The target is tRNA-intron lyase from Ancylostomatidae.

Target sequence: MPCTRDHRARNIVFHDLWRKGYYLTSGEQYGCAYLVYEGIPGEVHAKYLLDFVMDDEEASMINIISLVRVATQVKKELLLAVVASDSSHPHYISFNRFRPYSKEYE

Starting nanobody, numbered sequentially along the chain, as is the target: EVQLVESGGGLVQPGGSLRLSCAASGSISSINFKAWYRQAPGKGRELVAGIFSSGDTRYADSVKGRFTISRDNAKNTLYLQMNSLRPEDTAVYYCAFLPFRGYIGPDFEYWGQGTLVTVSS

The predicted pose of the binder on its target:
């Protein structure tokens, strides 16, 4: 079960990123909650895929693996949001497009 | 710990110019968005201008073409050049360094104390 199960968590994250200058659009075509932009959608490409951490550990792992693969294919970073049921304070786990420690790969 | 100190505010006539500076003490490796916010009396705090680590900028519609945000990474300083000032620009201006708040570890939002800008004849 994805942690995107209620409007509360989605609204909290949307507001947090909006006040920090980001634009957000639906991530449905990528299987995630939001696309996150550092400029006007249509003028720039989205920089992040954003989804929520699931309650179910097994389902969460499967979703994370799928999103990492998608994010890598489309050359975007992945953000996972964590919003506790009793908090309005979102936290984020950032997944870069897995870079090897070698400095010469693209 | 990072401290942000704003300067450059003051009283100016309509049509005038001011340049705000925000000096950061300390170093923060994970700040993605650096920005100026403002708050007029009885109003909420609003984004004026911001710059992402990529160099991409954001401006409120009300200040586009009049205000310019810039940075000096070597001096760890953020600037706001404000031209063609109007009475409605009167507010306390706050500098903010805003990371994504991490799930593990201390990723704080950093805010300055504010500098007052008054635009009045």

All structures and binding effects here come from computation, not from measurement.

What does F52Y+L98M do to the starting design? The binder's Phe52, in CDR2, lies against target Gly21, Tyr22 and Glu38, and its Leu98, in CDR3, against target Lys20. The variant ranks worse, so the starting design remains the parent, the best design so far. No reliable pose emerges, and the added hydroxyl and the more flexible methionine cannot be judged separately.

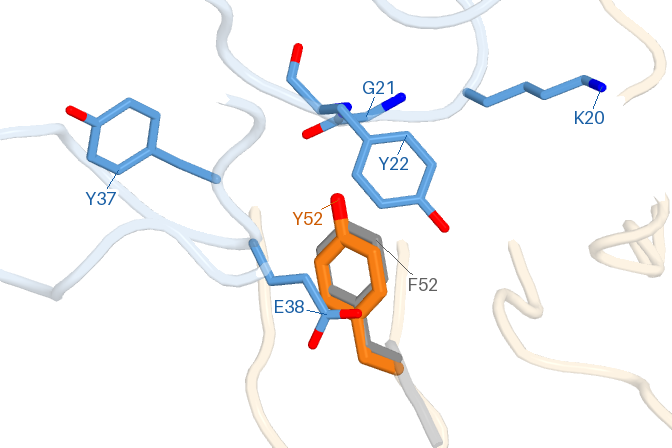
F52Y overlaid on the parent's pose near target Gly21, Tyr22 and Glu38, with the old side chain gray, the new one orange and target residues blue. These views use one predicted model apiece and draw its polar contacts as dashes; the text goes by what most predictions agree on, which may be fewer bonds.

How does P99D fare in CDR3, where the binder's Pro99 hydrogen-bonds through its backbone to target Lys20? It is expected to be a much weaker binder, and its placement is uncertain. Proline restricts the backbone, so it may hold the loop in a shape that aspartate cannot maintain.

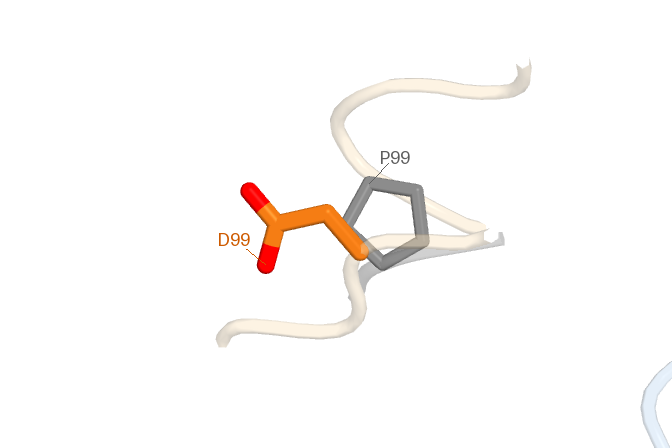
P99D overlaid on the parent's pose, with no target residue near enough to show.

What happens with N32R, given that Asn32 in CDR1 hydrogen-bonds to target Tyr22 and Glu38? The design ranks far worse, with no dependable pose. In this parent, the long arginine may be unable to replace the bonds of the short amide.

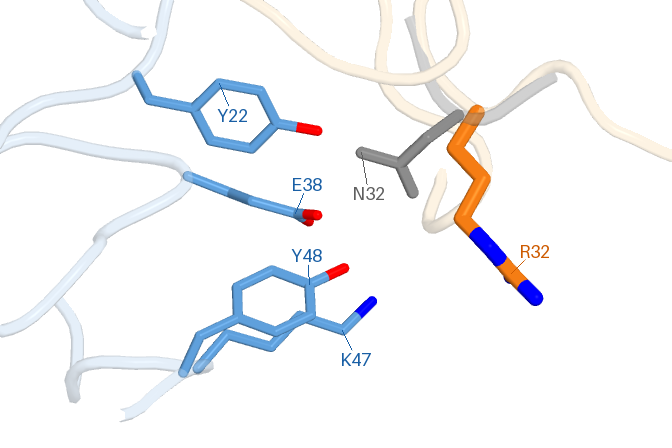
N32R overlaid on the parent's pose, with target Tyr22, Glu38, Lys47 and Tyr48.

And D56N+L98Q? Asp56 in CDR2 sits near the like charge of target Glu38, while Leu98 rests against target Lys20. A weaker binder is expected, and the complex is not modelled with confidence. Glutamine may lose a useful nonpolar contact, outweighing any relief of repulsion, but neither substitution is tested alone.

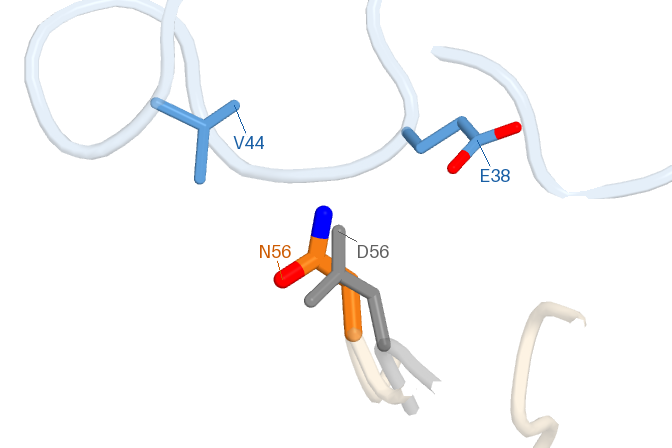
D56N beside target Glu38 and Val44.

What comes of F100N+G102N in CDR3? The binder's Phe100 nestles among target Leu17, Tyr22, Tyr48, Leu79 and Tyr92, and its Gly102 grazes target His91 and Tyr92. This pair ranks far worse and has no trustworthy pose. A small amide is probably a poor filler for that hydrophobic pocket, though losing glycine's flexibility could also contribute.

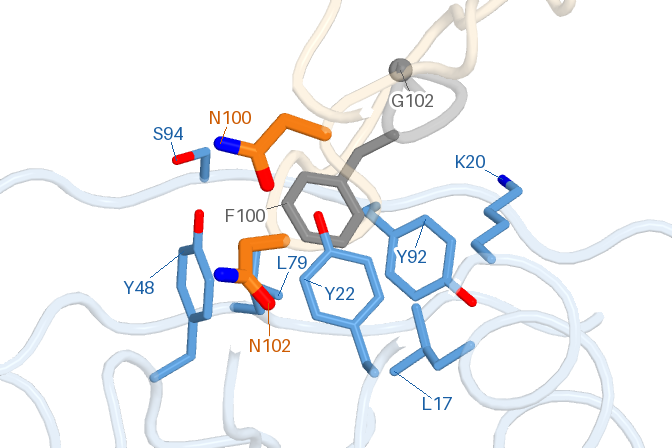
F100N+G102N overlaid on the parent's pose, with target Leu17, Tyr22, Tyr48, Leu79 and Tyr92.

How does Y103E compare with the parent? Tyr103 in CDR3 covers target Val82, His91 and Ile93 and shares a backbone hydrogen bond with target Tyr92. The variant is expected to be a weaker binder. Glu103 keeps no consistent contact, suggesting that this largely nonpolar patch suits a ring better than a charge.

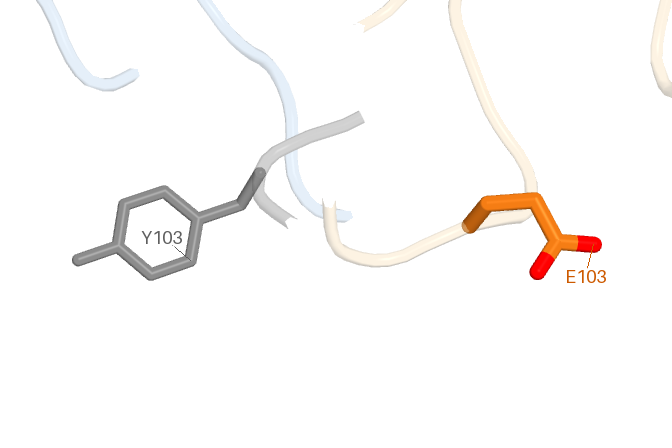
Y103E, with the parent overlaid on the new pose and no target residue in range.

What does N32R+D56Y bring? The binder's Asn32 bonds to target Tyr22 and Glu38, and its Asp56 lies near that same glutamate. The combination ranks better and becomes the parent. Arg32 now hydrogen-bonds to target Tyr48 and forms a salt bridge with target Glu77, while Tyr56 lies against target Glu38 and Val44. Since N32R alone did badly, the gain appears to depend on Tyr56, which trades charge repulsion for surface contact.

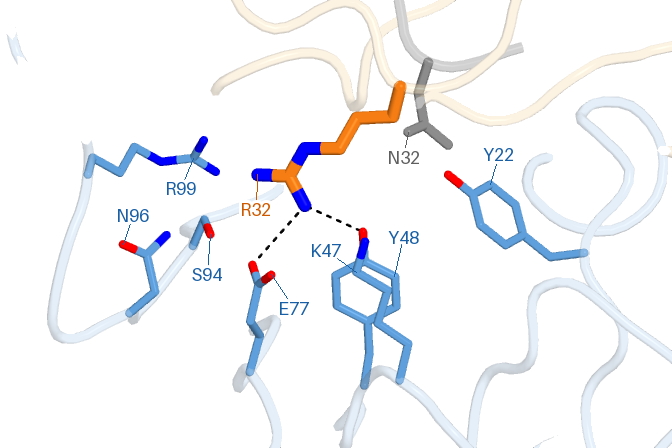
N32R among target Tyr22, Lys47, Tyr48, Glu77 and Ser94.

Does S29N matter, when Ser29 in CDR1 has no regular contact with the target? The ranking is about the same, and the parent stays. Asn29 brushes target Glu104 and Tyr105, while the binder's Leu98 loses its contact with target Lys20. Position 29 seems too peripheral for a small polar swap to count.

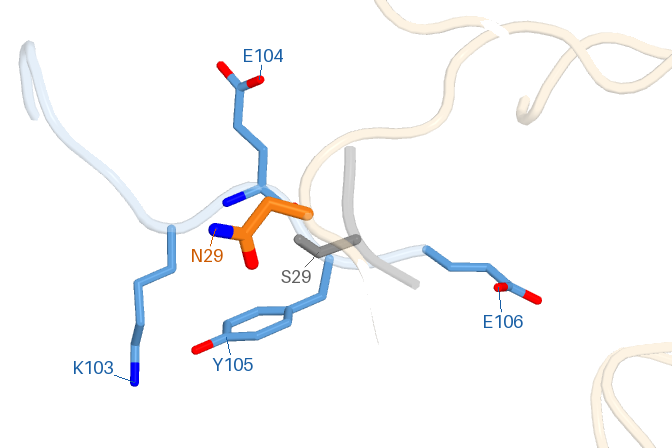
S29N near target Glu104 and Tyr105.

What follows from S30D+F52G? Ser30 in CDR1 only skims target Glu106, whereas the binder's Phe52 meets target Gly21, Tyr22 and Glu38. The variant ranks about level with the parent and is not adopted. Neither new residue holds a contact, and the nanobody takes a different pose, so this does not show that the ring is dispensable in the original one.

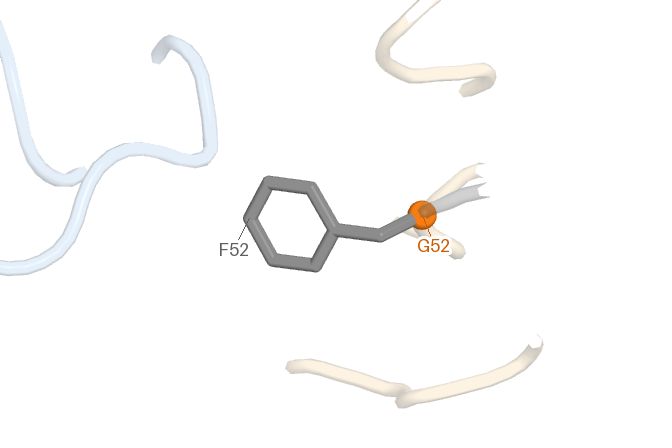
F52G, with the parent overlaid on the new pose and no target residue close by.

How about S27D+Y56F? Ser27 in CDR1 makes no lasting contact, and the binder's Tyr56 rests on target Glu38 and Val44. The result is expected to be a weaker binder. Phe56 keeps those contacts and Asp27 gains none, but the binder's Arg32 loses its bonds to target Tyr48 and Glu77. Either the missing hydroxyl or the new negative charge might unsettle CDR1.

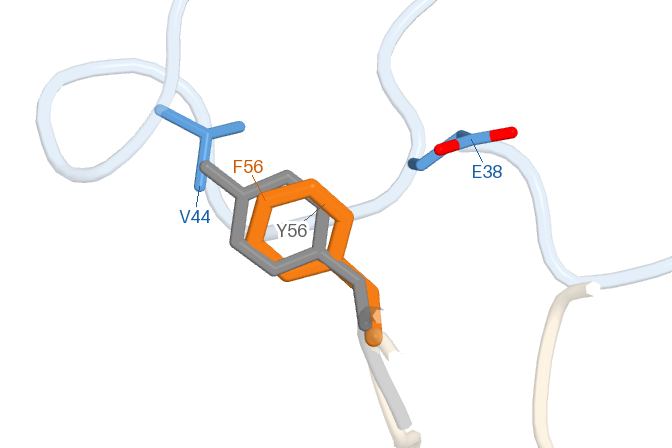
Y56F against target Glu38 and Val44.

What does the reversion R32N do, given the bonds from the binder's Arg32 to target Tyr48 and Glu77? It leaves the ranking essentially unchanged, and the parent keeps arginine. Asn32 makes only glancing contact with target Tyr22 and Tyr48. This variant is the starting design with D56Y alone, so Tyr56 accounts for the earlier gain and the salt bridge apparently adds little.

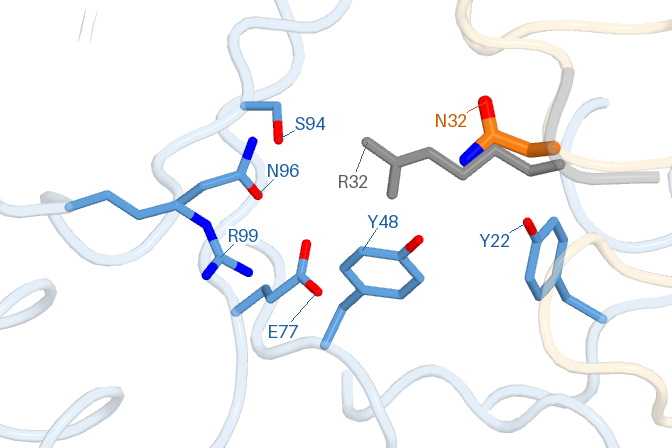
R32N near target Tyr22, Tyr48 and Glu77.

Where does F33L+F52S land? Phe33 in CDR1 lies over target Lys20 and Gly21, and the binder's Phe52 over target Gly21, Tyr22 and Glu38. It ranks far worse, and no convincing pose is found. Removing both rings may leave this target loop too thinly covered, although the round cannot apportion the blame.

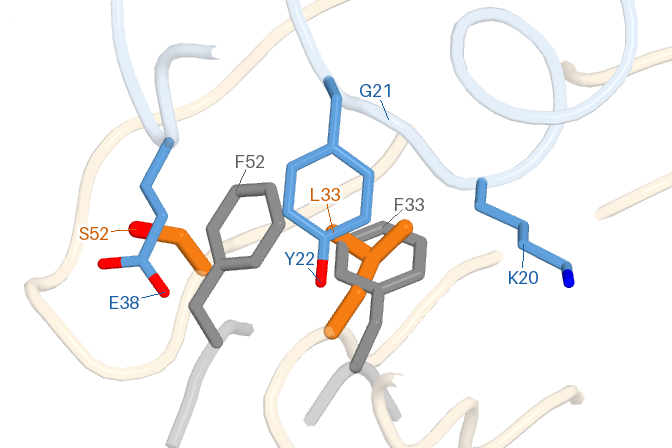
F33L+F52S with target Lys20, Gly21, Tyr22 and Glu38.

What is the effect of Y103V, at the binder residue that covers target Val82, His91 and Ile93 and pairs with the backbone of target Tyr92? A weaker binder is expected. Val103 only just reaches target Tyr92, and the binder's Glu109 loses its salt bridge to target Lys20. With glutamate and valine both falling short, the patch seems to need a large ring, not merely a nonpolar group.

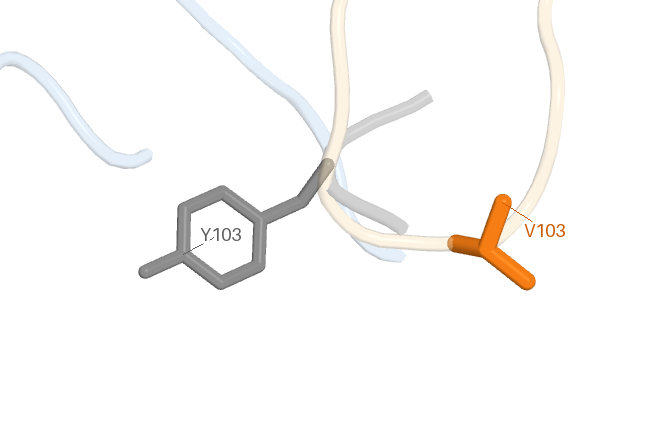
Y103V, with the parent overlaid on the new pose and no target residue near enough to draw.

Does F108D make a difference, when Phe108 in CDR3 has no persistent contact with the target? The variant is expected to be a stronger binder and becomes the parent. Asp108 also stays clear of the target, so the contacts do not explain the gain. An effect on loop shape or overall charge is possible.

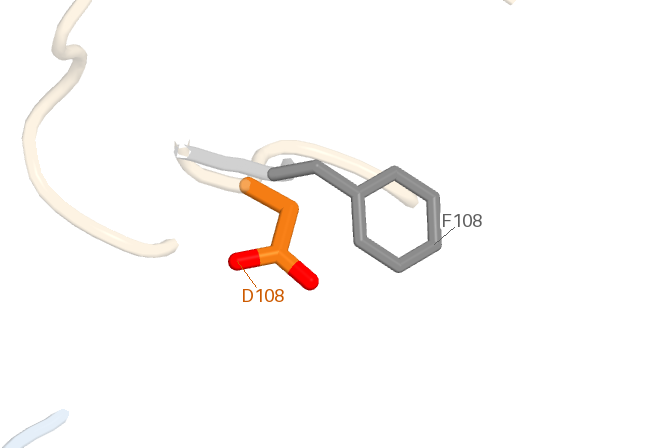
F108D, with no target residue in range.

How does F52L+Y56F do in CDR2? Phe52 contacts target Gly21, Tyr22 and Glu38, and Tyr56 contacts target Glu38 and Val44. The pair ranks far worse. Phe56 keeps its partners, Leu52 loses target Gly21, and the binder's Arg58 picks up target Trp18. Elsewhere the binder's Arg32 and Glu109 lose their salt bridges to target Glu77 and Lys20, and its Tyr103 leaves target His91. These scattered changes suggest a shift of the whole interface, which either substitution could cause.

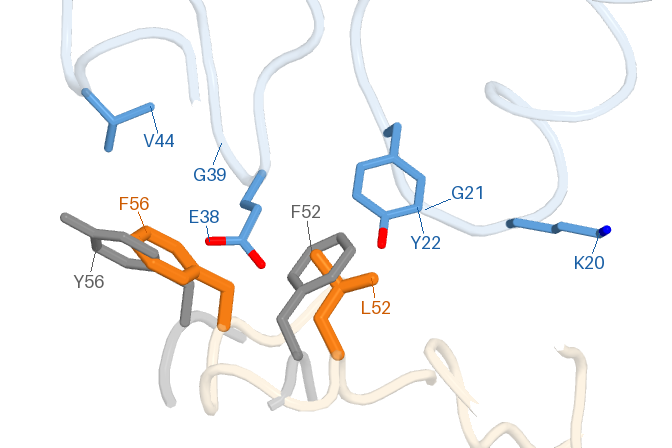
F52L+Y56F with target Gly21, Tyr22, Glu38 and Val44.

What about S29R+F52R? In this parent Ser29 lightly touches target Glu104, and Phe52 sits against target Gly21, Tyr22 and Glu38. The design is expected to be a much weaker binder, with no settled pose. Nearby glutamates do not guarantee a home for arginine, and losing the ring at 52 may be the cost, though that change is not isolated.

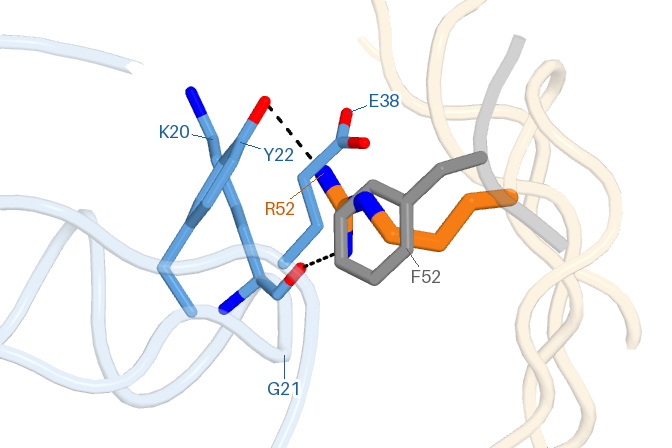
F52R near target Lys20, Gly21, Tyr22 and Glu38.

What happens when R32Y replaces the binder arginine bonded to target Tyr48 and Glu77? The variant ranks far worse. Tyr32 finds no stable contact. Because asparagine was tolerated here once Tyr56 was present, the lost salt bridge is an unlikely explanation by itself, and the rigid, bulky ring may simply fit badly.

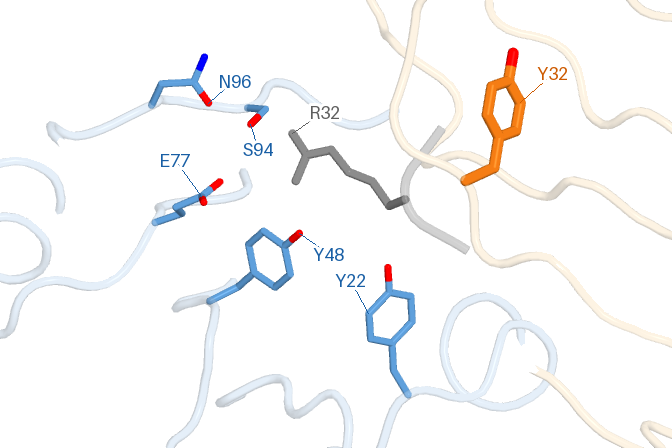
R32Y near target Tyr22, Tyr48 and Glu77.

How does S53N+S54F fare in CDR2? Ser53 grazes target Lys47, and Ser54 hydrogen-bonds to target Glu38. It ranks worse than the parent. Asn53 holds no contact, and Phe54 takes up target Glu38 and Val44, while the binder's Tyr56 moves off Glu38 toward target Gly39 and Ile40. The binder's Arg32 also ends up near the like charge of target Lys47. The new ring seems to compete with Tyr56 while giving up a hydrogen bond.

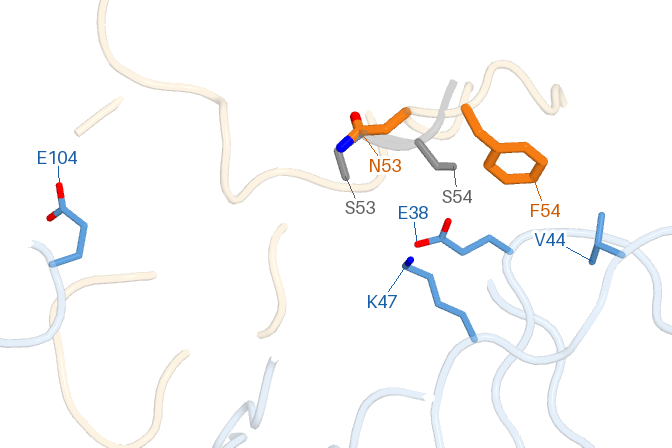
S53N+S54F with target Glu38, Val44 and Lys47.

What does F33L do by itself, where the binder's Phe33 lies over target Lys20 and Gly21? It is expected to be a stronger binder and is carried forward. Leu33 keeps the contact with Lys20 and gives up Gly21, so the smaller side chain may simply fit more comfortably. The earlier loss with F33L+F52S now points toward Ser52 or the combination, although that parent also lacked Asp108.

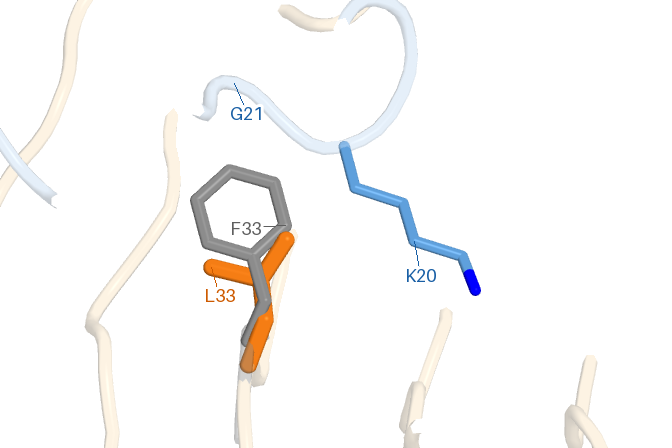
F33L beside target Lys20 and Gly21.

The best design overall carries N32R+F33L+D56Y+F108D. It ranks far better than the starting nanobody, and its interface is predicted with confidence.

Final sequence: EVQLVESGGGLVQPGGSLRLSCAASGSISSIRLKAWYRQAPGKGRELVAGIFSSGYTRYADSVKGRFTISRDNAKNTLYLQMNSLRPEDTAVYYCAFLPFRGYIGPDDEYWGQGTLVTVSS

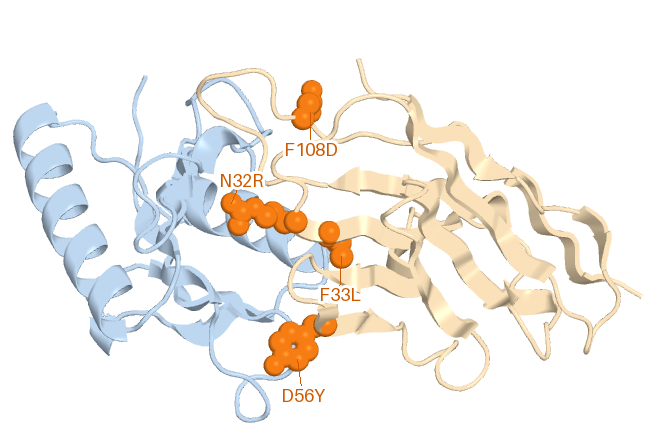
The final complex, with the target pale blue, the binder pale orange and the side chains that differ from the start as orange spheres.

For this target, the predictions favor large aromatic side chains in CDR3. The binder's Phe100 fills the pocket of target Leu17, Tyr22, Tyr48, Leu79 and Tyr92, and its Tyr103 covers target Val82, His91 and Ile93. Its Arg101 and Tyr103 pair with the backbone of target Tyr92, with Pro99 probably bracing the loop. Around target Lys20, the favored design has leucines at 33 and 98, and Glu109 forms salt bridges to both that lysine and target Arg19.

Near target Glu38, the predictions favor Phe52, a small hydrogen-bonding Ser54 and, most clearly, tyrosine in place of aspartate at 56. With Tyr56 present, binder position 32 accepts arginine or asparagine. Aspartate is preferred to phenylalanine at 108, for reasons the contacts do not reveal.

The predictions argue against aspartate at 99, small or charged residues at 103, and tyrosine at 32. They also caution against replacing Phe52, Leu98 or Phe100, removing the hydroxyl of Tyr56, or adding a ring at 54, though those changes were seen only alongside other substitutions.